# Designing a nanobody against a bacterial addiction module antidote protein

Target, a bacterial addiction module antidote protein: MRKRKFRTFDEFEVEYYKKHPEELKSYIEVALEEFQKDGDERAFLAAIAVAAKVRGGVSKLSKQTGLNRENLYRSFFKSDPRLSNFVKIINSLGISLRIA

Starting nanobody, numbered sequentially along the chain: EVQLVESGGGLVQPGGSLRLSCAASGFTVSKSTMYWVRQAPGKGLEWVSEIKGRKGITKYPDSVKGRFTISRDNAKNTLYLQMNSLRPEDTAVYYCAKQDYSGDDYGSVYRGQGTLVTVSS

Predicted complex (target, then binder):
Amino acid sequence: MRKRKFRTFDEFEVEYYKKHPEELKSYIEVALEEFQKDGDERAFLAAIAVAAKVRGGVSKLSKQTGLNRENLYRSFFKSDPRLSNFVKIINSLGISLRIA
Amino acid sequence: EVQLVESGGGLVQPGGSLRLSCAASGFTVSKSTMYWVRQAPGKGLEWVSEIKGRKGITKYPDSVKGRFTISRDNAKNTLYLQMNSLRPEDTAVYYCAKQDYSGDDYGSVYRGQGTLVTVSS
């Protein structure tokens, strides 16, 4: 009763960042900062999934990384991704990890 | 248990203002992605604002940008929507919503029962 599902919430973020692609990098940077503070990997991976949808979708990411669509889905939703898979994914999205 | 209770709706003339409140319990508003959404009579849900993360980053669709402001009071665990320069097309039931990351679908939210805003002469 208190949980009321709406199928379109990720569509808001995807549609926003398709219209404002220059803001996508800062969106991911903020998501990473929040992850470093709270350890909530699912929230961080959800932000990466939004970026994937904005930059050509799962089909394009599958081609660029060599990871099939099911592996990409599992990487975003089911468990800790392998480090190598995560690196392939963020590289394909144009995200660079840097040590401050 | 997550609970959200919206309030502050009512009848207002075009050009007027209203402030909606959403009392939250069972989670910390300042650590969550929170939304206001609305549903006009006979229409689907439309997103009207988002506030995200500890930094409180806000986003708005063009239809309300510059007129609506989402904010939160972390001490009261409460979300707000300030609505200015209201128009008849803003008439809707307004819901606050919390992003739910626990499922297989990042599109899921918790929401309250809503509060009606009517903008009419």

All structures and binding effects described here are computed predictions, not laboratory measurements.

## The CDR2 and CDR3 loops

Problem: What does R54N/D104W do to the starting nanobody, the first template?

Solution: The mutant is inferior by the score. It removes a positive charge from CDR2 and trades an acid in CDR3 for a large aromatic ring. Neither design is placed reliably on the target, so contacts cannot explain the difference. The template stays.

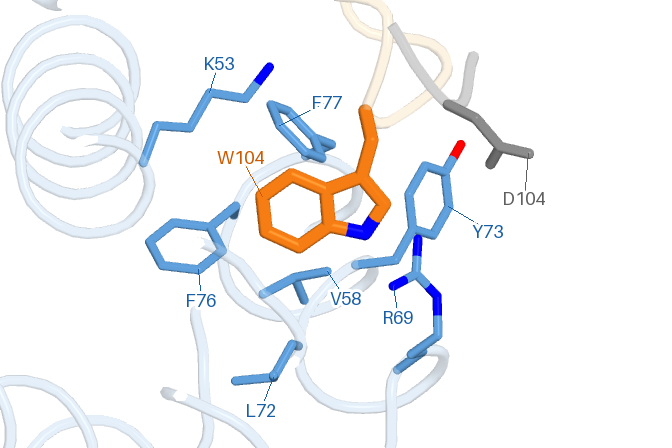
D104W near target L72, Y73, F76 and F77, with the earlier binder laid onto the new pose, the old side chain gray, the new one orange and target residues blue. Each close-up shows one of several predicted models, with close polar atoms joined by dashes; the text goes by what most predictions agree on, which may be fewer bonds.

Problem: How does K52M in CDR2 fare?

Solution: It is predicted to be beneficial and becomes the template. The nanobody now takes a defined position, with M52 against target Y27, V30 and A31. This helical patch is largely nonpolar, so it probably accepts a flexible, uncharged methionine more readily than lysine, whose charge is costly to bury.

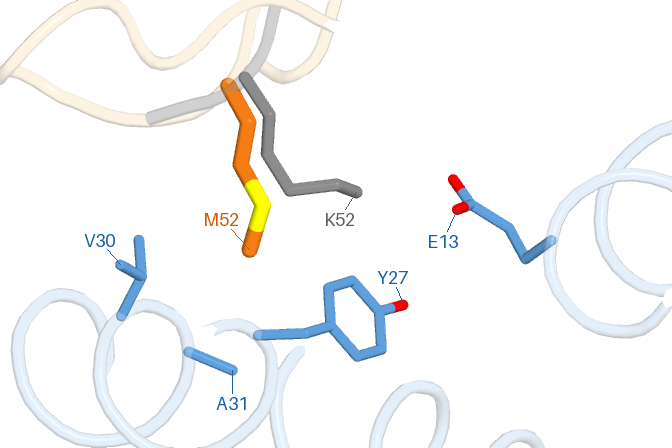
K52M with target E13, Y27, V30 and A31.

Problem: What follows from K59I, further along CDR2?

Solution: The modelled interface improves, and the replacement is kept. K59 forms a salt bridge with target E13, lies against Y16 and Y17, and hydrogen-bonds to Y17. Isoleucine gives up both polar links but touches target F12 as well as both tyrosines. Binder W47 shifts from target Y16 to F9, and binder E50 meets target E13. Nonpolar packing in this aromatic cluster seems to outweigh the lost bonds.

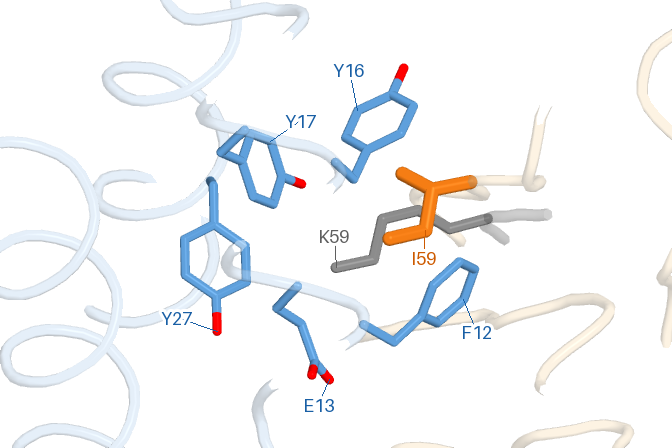
K59I with target F12, E13, Y16 and Y17.

Problem: What happens when two CDR3 tyrosines change in Y101V/Y106M?

Solution: The mutant is far inferior by the score and is dropped. In the template, Y101 rests on target A43 and A46 and makes a backbone hydrogen bond to R42. Binder Y106 touches target R42, F76 and F77 and bonds to the F76 backbone. The mutant has no dependable placement. Losing broad ring surfaces may be the cause, though the two replacements cannot be judged separately.

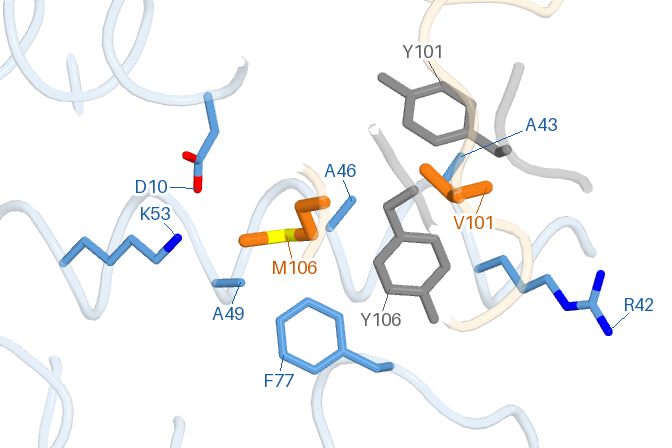
Y101V/Y106M with target R42, A43, A46 and F77.

Problem: How does the template respond to G53A/Y106W?

Solution: The pair is predicted to be strongly deleterious and is not kept. G53 in CDR2 only grazes target V30 and E34, while Y106 in CDR3 lies against target R42, F76 and F77. With both residues enlarged, the binding arrangement becomes uncertain. Alanine could restrict the loop, or tryptophan could fit the tyrosine's site poorly.

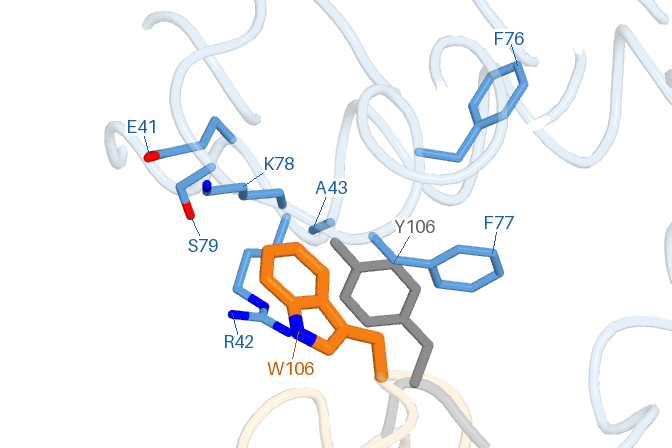
Y106W near target R42, F76 and F77, with the mutant laid onto the template's pose.

Problem: Does S108M in CDR3 make a difference?

Solution: It is predicted to be neutral, so the template keeps serine. S108 brushes target K3, R4 and K5, whereas methionine settles against K5 and F6. Meanwhile binder V109 loses its contact with target F9, and the gain and loss may cancel.

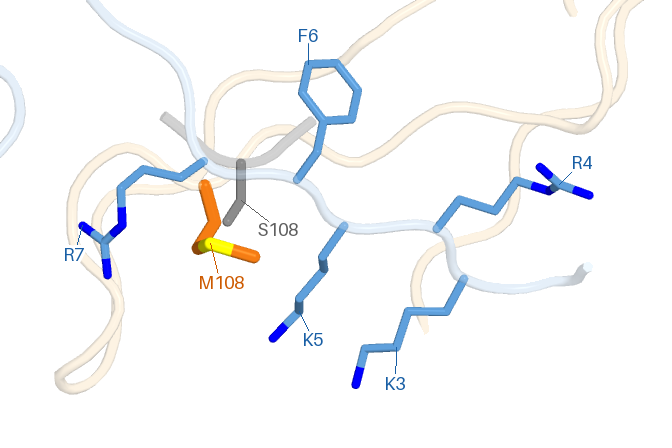
S108M with target K3, R4, K5 and F6.

## Around target F9, F12 and E13

Problem: What is the effect of Y35E/V109W, in CDR1 and CDR3?

Solution: The modelled interface deteriorates, and the template stands. Binder position 35 still touches target F9 but loses its hydrogen bond to E13. Binder position 109 also stays on F9, exchanging a backbone pairing with target R4 for a bond to the R7 backbone. Binder T33 gains target F9, and binder M52 loses target V30. An acid near E13 may be unfavorable, but either replacement could be responsible.

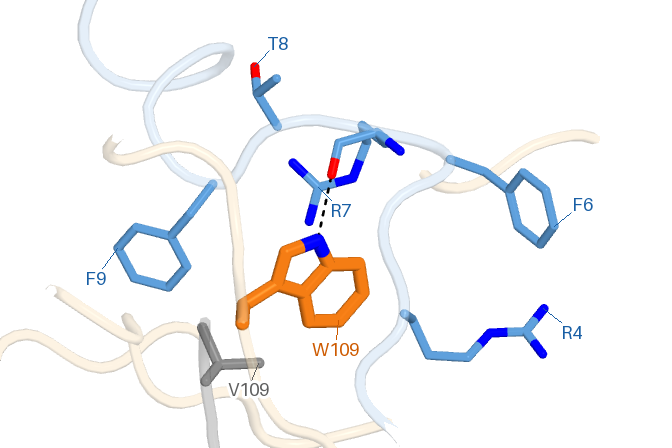
V109W with target R4, F6, R7 and F9.

Problem: What does E50M do at the start of CDR2?

Solution: By the score it is far inferior, so E50 stays. The glutamate sits against target F12 and E13, close to the negative charge of E13. Removing that apparent repulsion looks attractive, yet the mutant cannot be placed with confidence. The contacts do not explain why.

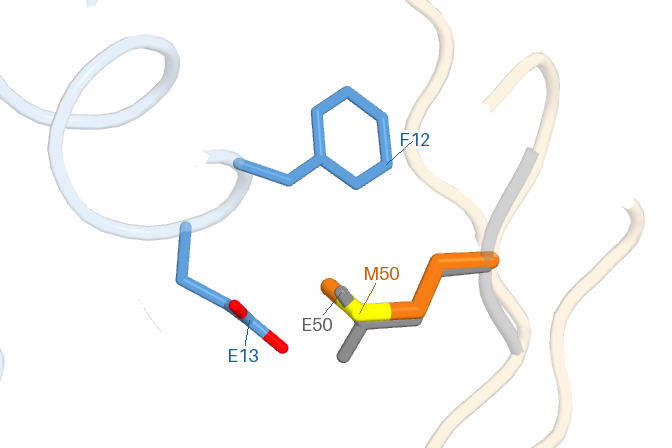
E50M near target F12 and E13, with the mutant laid onto the template's pose.

Problem: And what of E50M/Y110Q, which adds a CDR3 replacement?

Solution: This mutant is also predicted to be strongly deleterious and is set aside. The nanobody sits differently on the target. Its M50 touches target F12 and E13, while its Q110 finds no stable partner where tyrosine touches target K3. Since E50M alone causes a large decline, Y110Q need not be at fault.

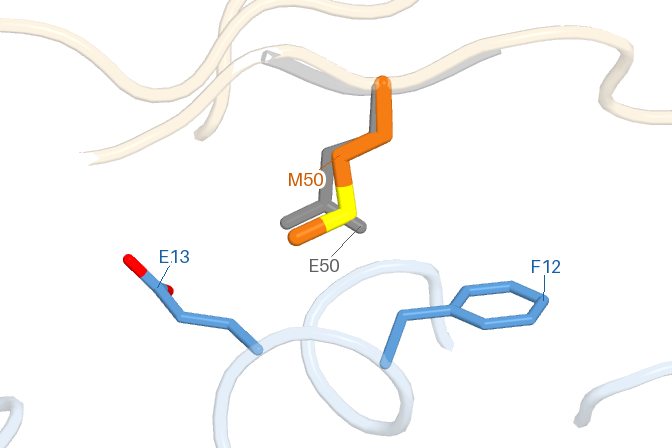
E50M near target F12 and E13, with the earlier binder laid onto the new pose.

Problem: How does Y35N in CDR1 compare with the template?

Solution: It is inferior by the score and is not adopted. Tyrosine touches target F9 and hydrogen-bonds to E13, but asparagine merely skims F12. Binder W47 moves from target F9 to Y16, and binder M52 and I59 lose target V30 and F12, respectively. Asparagine can donate a hydrogen bond but appears too short to do so here.

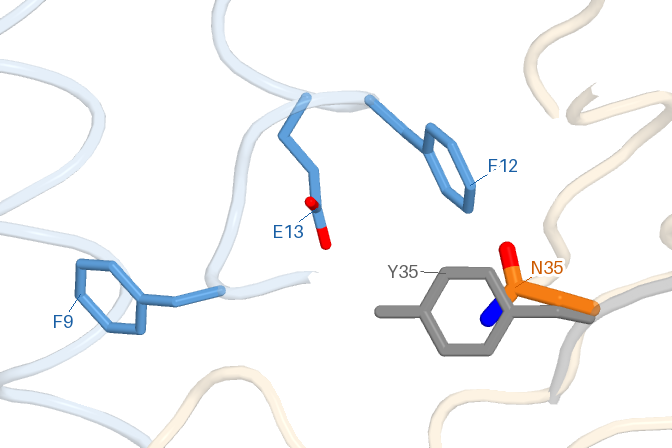
Y35N with target F9, F12 and E13.

Problem: What if only the hydroxyl is removed, in Y35F?

Solution: The replacement is predicted to be deleterious, so tyrosine stays. Phenylalanine keeps the contact with target F9 but cannot hydrogen-bond to E13. Binder W47 and M52 lose target F9 and V30, respectively, while binder E1 gains a bond to the backbone of target M1. Together with Y35N, this suggests that the site needs a donor held at tyrosine's reach.

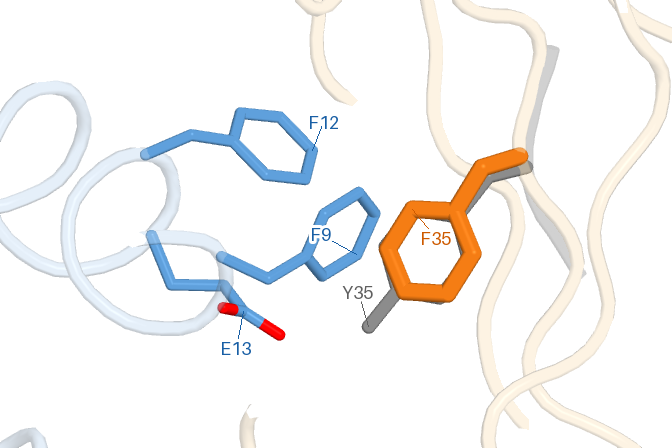
Y35F with target F9, F12 and E13.

## Along the target helices

Problem: What comes of R54M/D105E, spanning CDR2 and CDR3?

Solution: The modelled interface deteriorates sharply, and neither replacement is kept. M54 retains arginine's contacts with target E34 and K37 and its backbone bond to E34. It escapes the like charge of K37 but forfeits the salt bridge to E34. Binder position 105 moves from the edge of target K5 onto Y73 and F77. Binder Y106 loses both packing and bonding to target F76, and binder M52 loses target V30. Either loop could account for the decline.

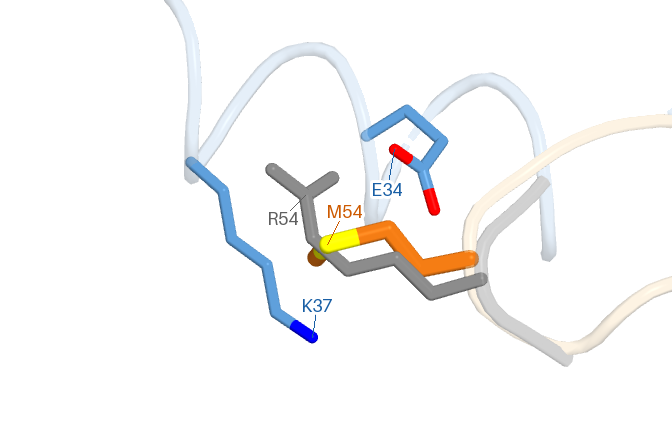
R54M with target E34 and K37.

Problem: How does Y35I/Y101A fare, changing a tyrosine each in CDR1 and CDR3?

Solution: It is far inferior by the score, leaving the template unchanged. Binder Y35 normally engages target F9 and E13, and binder Y101 engages target R42, A43 and A46. No reliable complex emerges for the mutant. Isoleucine has no donor for E13 and alanine covers little surface, so both plausibly contribute.

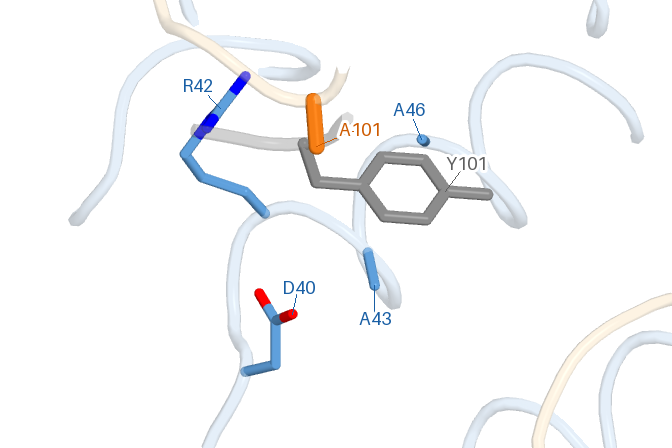
Y101A with target D40, R42, A43 and A46.

Problem: What does I57L/D104P do, in CDR2 and CDR3?

Solution: The mutant is superior by the score and becomes the template. I57 touches target V30, while leucine, branching further from the backbone, reaches Y27 too. Binder K55 also gains contact with target E33. Binder D104 lightly touches target R42, and proline has no lasting contact. Fuller coverage of the nonpolar patch or a stiffer CDR3 could explain the gain, and neither replacement is tested alone.

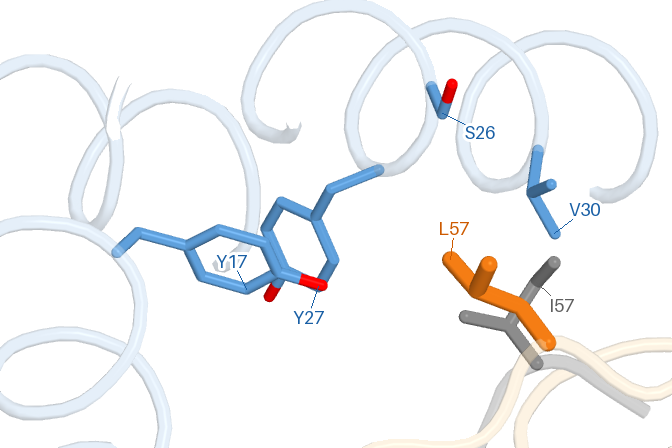
I57L with target Y17, S26, Y27 and V30.

Problem: What happens with I59W in CDR2?

Solution: It is predicted to be strongly deleterious, and isoleucine is retained. I59 nestles among target F12, Y16 and Y17, but with tryptophan the nanobody has no well-defined position. The site seems to favor a compact nonpolar side chain and may lack room for a double ring.

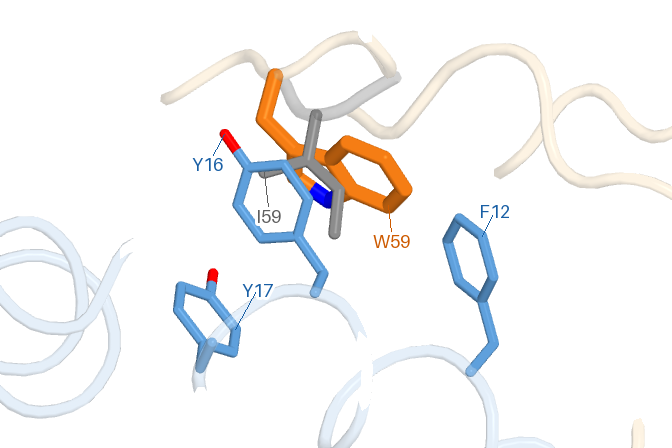
I59W with target F12, Y16 and Y17.

## The target's N-terminal strand and nearby helices

Problem: How does Q99K/Y110D, at the two ends of CDR3, affect the template?

Solution: The modelled interface improves, and both replacements are carried forward. Q99 only skims target F9, whereas lysine lies against it and forms a salt bridge with target E13. Binder Y110 has no stable partner in this template, but aspartate pairs with target K5. Binder D100 also bridges to K5, binder Y95 meets target F6, and binder V109 bonds backbone to backbone with F6. Binder G103 loses its backbone bond to target R42. Complementary charges probably help, though each replacement's share is unknown.

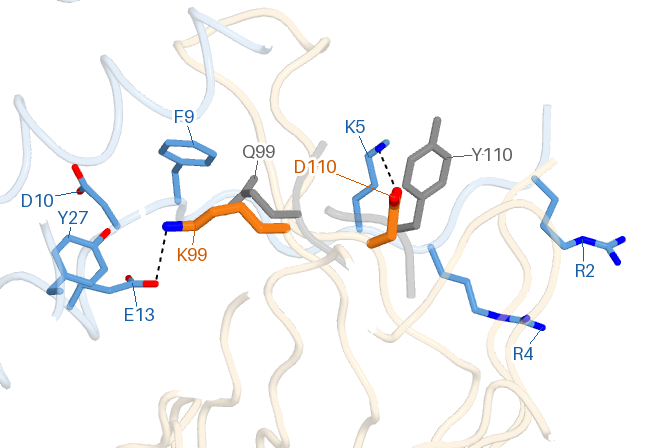
Q99K/Y110D with target R4, K5, F9 and E13.

Problem: What is the result of M52R/Y101V, in CDR2 and CDR3?

Solution: The mutant is far inferior by the score and is discarded. Of methionine's target partners, Y27, V30 and A31, arginine keeps only Y27, which binder L57 now loses. Of tyrosine's target partners, F9, R42, A43 and A46, valine keeps only A43. Binder Y106 and V109 pick up A46 and F9, respectively. A charge on the nonpolar patch and a missing ring may both be costly.

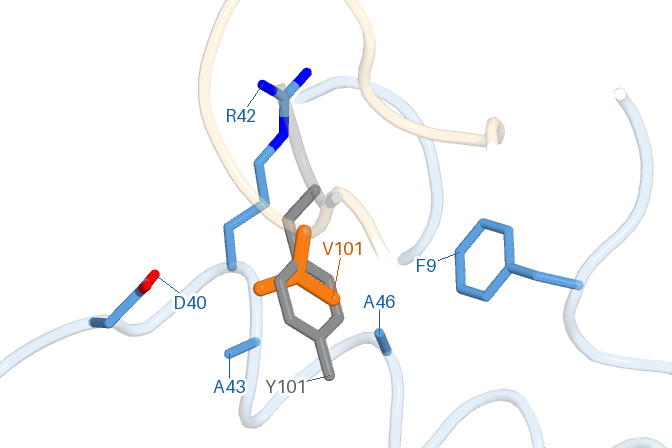
Y101V with target F9, R42, A43 and A46.

Problem: What does R54I in CDR2 do?

Solution: It is predicted to be deleterious, so arginine stays. Isoleucine preserves the packing and backbone bond with target E34 but loses the salt bridge to it and the contact with target K37. Since R54M also removes that bridge, the charge pair is a likely reason to prefer arginine.

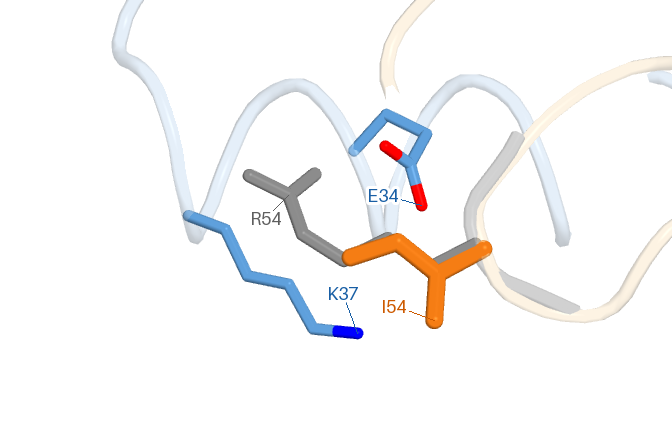
R54I with target E34 and K37.

## The whole interface

The best design carries K52M/I57L/K59I/Q99K/D104P/Y110D. It is far superior to the start by the score, and its interface is modelled with confidence.

Its sequence: EVQLVESGGGLVQPGGSLRLSCAASGFTVSKSTMYWVRQAPGKGLEWVSEIMGRKGLTIYPDSVKGRFTISRDNAKNTLYLQMNSLRPEDTAVYYCAKKDYSGPDYGSVDRGQGTLVTVSS

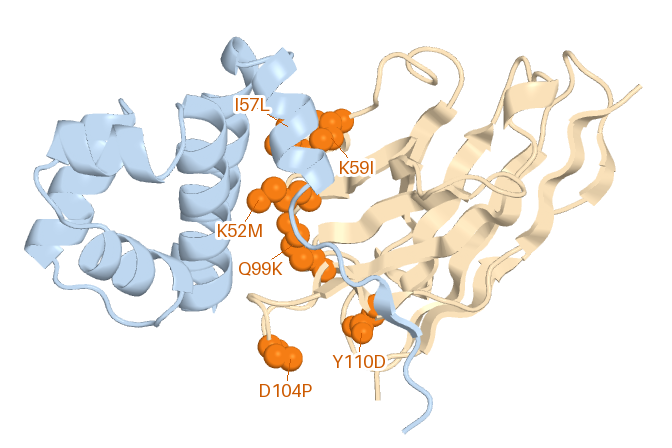
The final complex, with the target pale blue, the binder pale orange and side chains that differ from the start as orange spheres.

The predictions favor medium-sized nonpolar side chains in CDR2: M52 and L57 over target Y27 and V30, and I59 among target F12, Y16 and Y17. Single replacements support M52 and I59 directly.

Around these patches, they favor matched polar partners. Binder Y35 and K99 engage target E13, binder R54 and K55 pair with target E34 and E33, and binder D100 and D110 meet target K5. The target's strand also makes backbone bonds with binder V109 and R111, and its F6 rests on binder framework residues V37, L45 and Y95. Tyrosines at binder positions 101 and 106, over target A43, A46 and F77, appear worth keeping, although that evidence comes only from double mutants.

The predictions disfavor a positive charge at binder position 52, lysine or bulky tryptophan at 59, a nonpolar residue at 54 and loss of the hydroxyl at 35. They also favor keeping binder E50 over methionine, despite the like charge of target E13 beside it.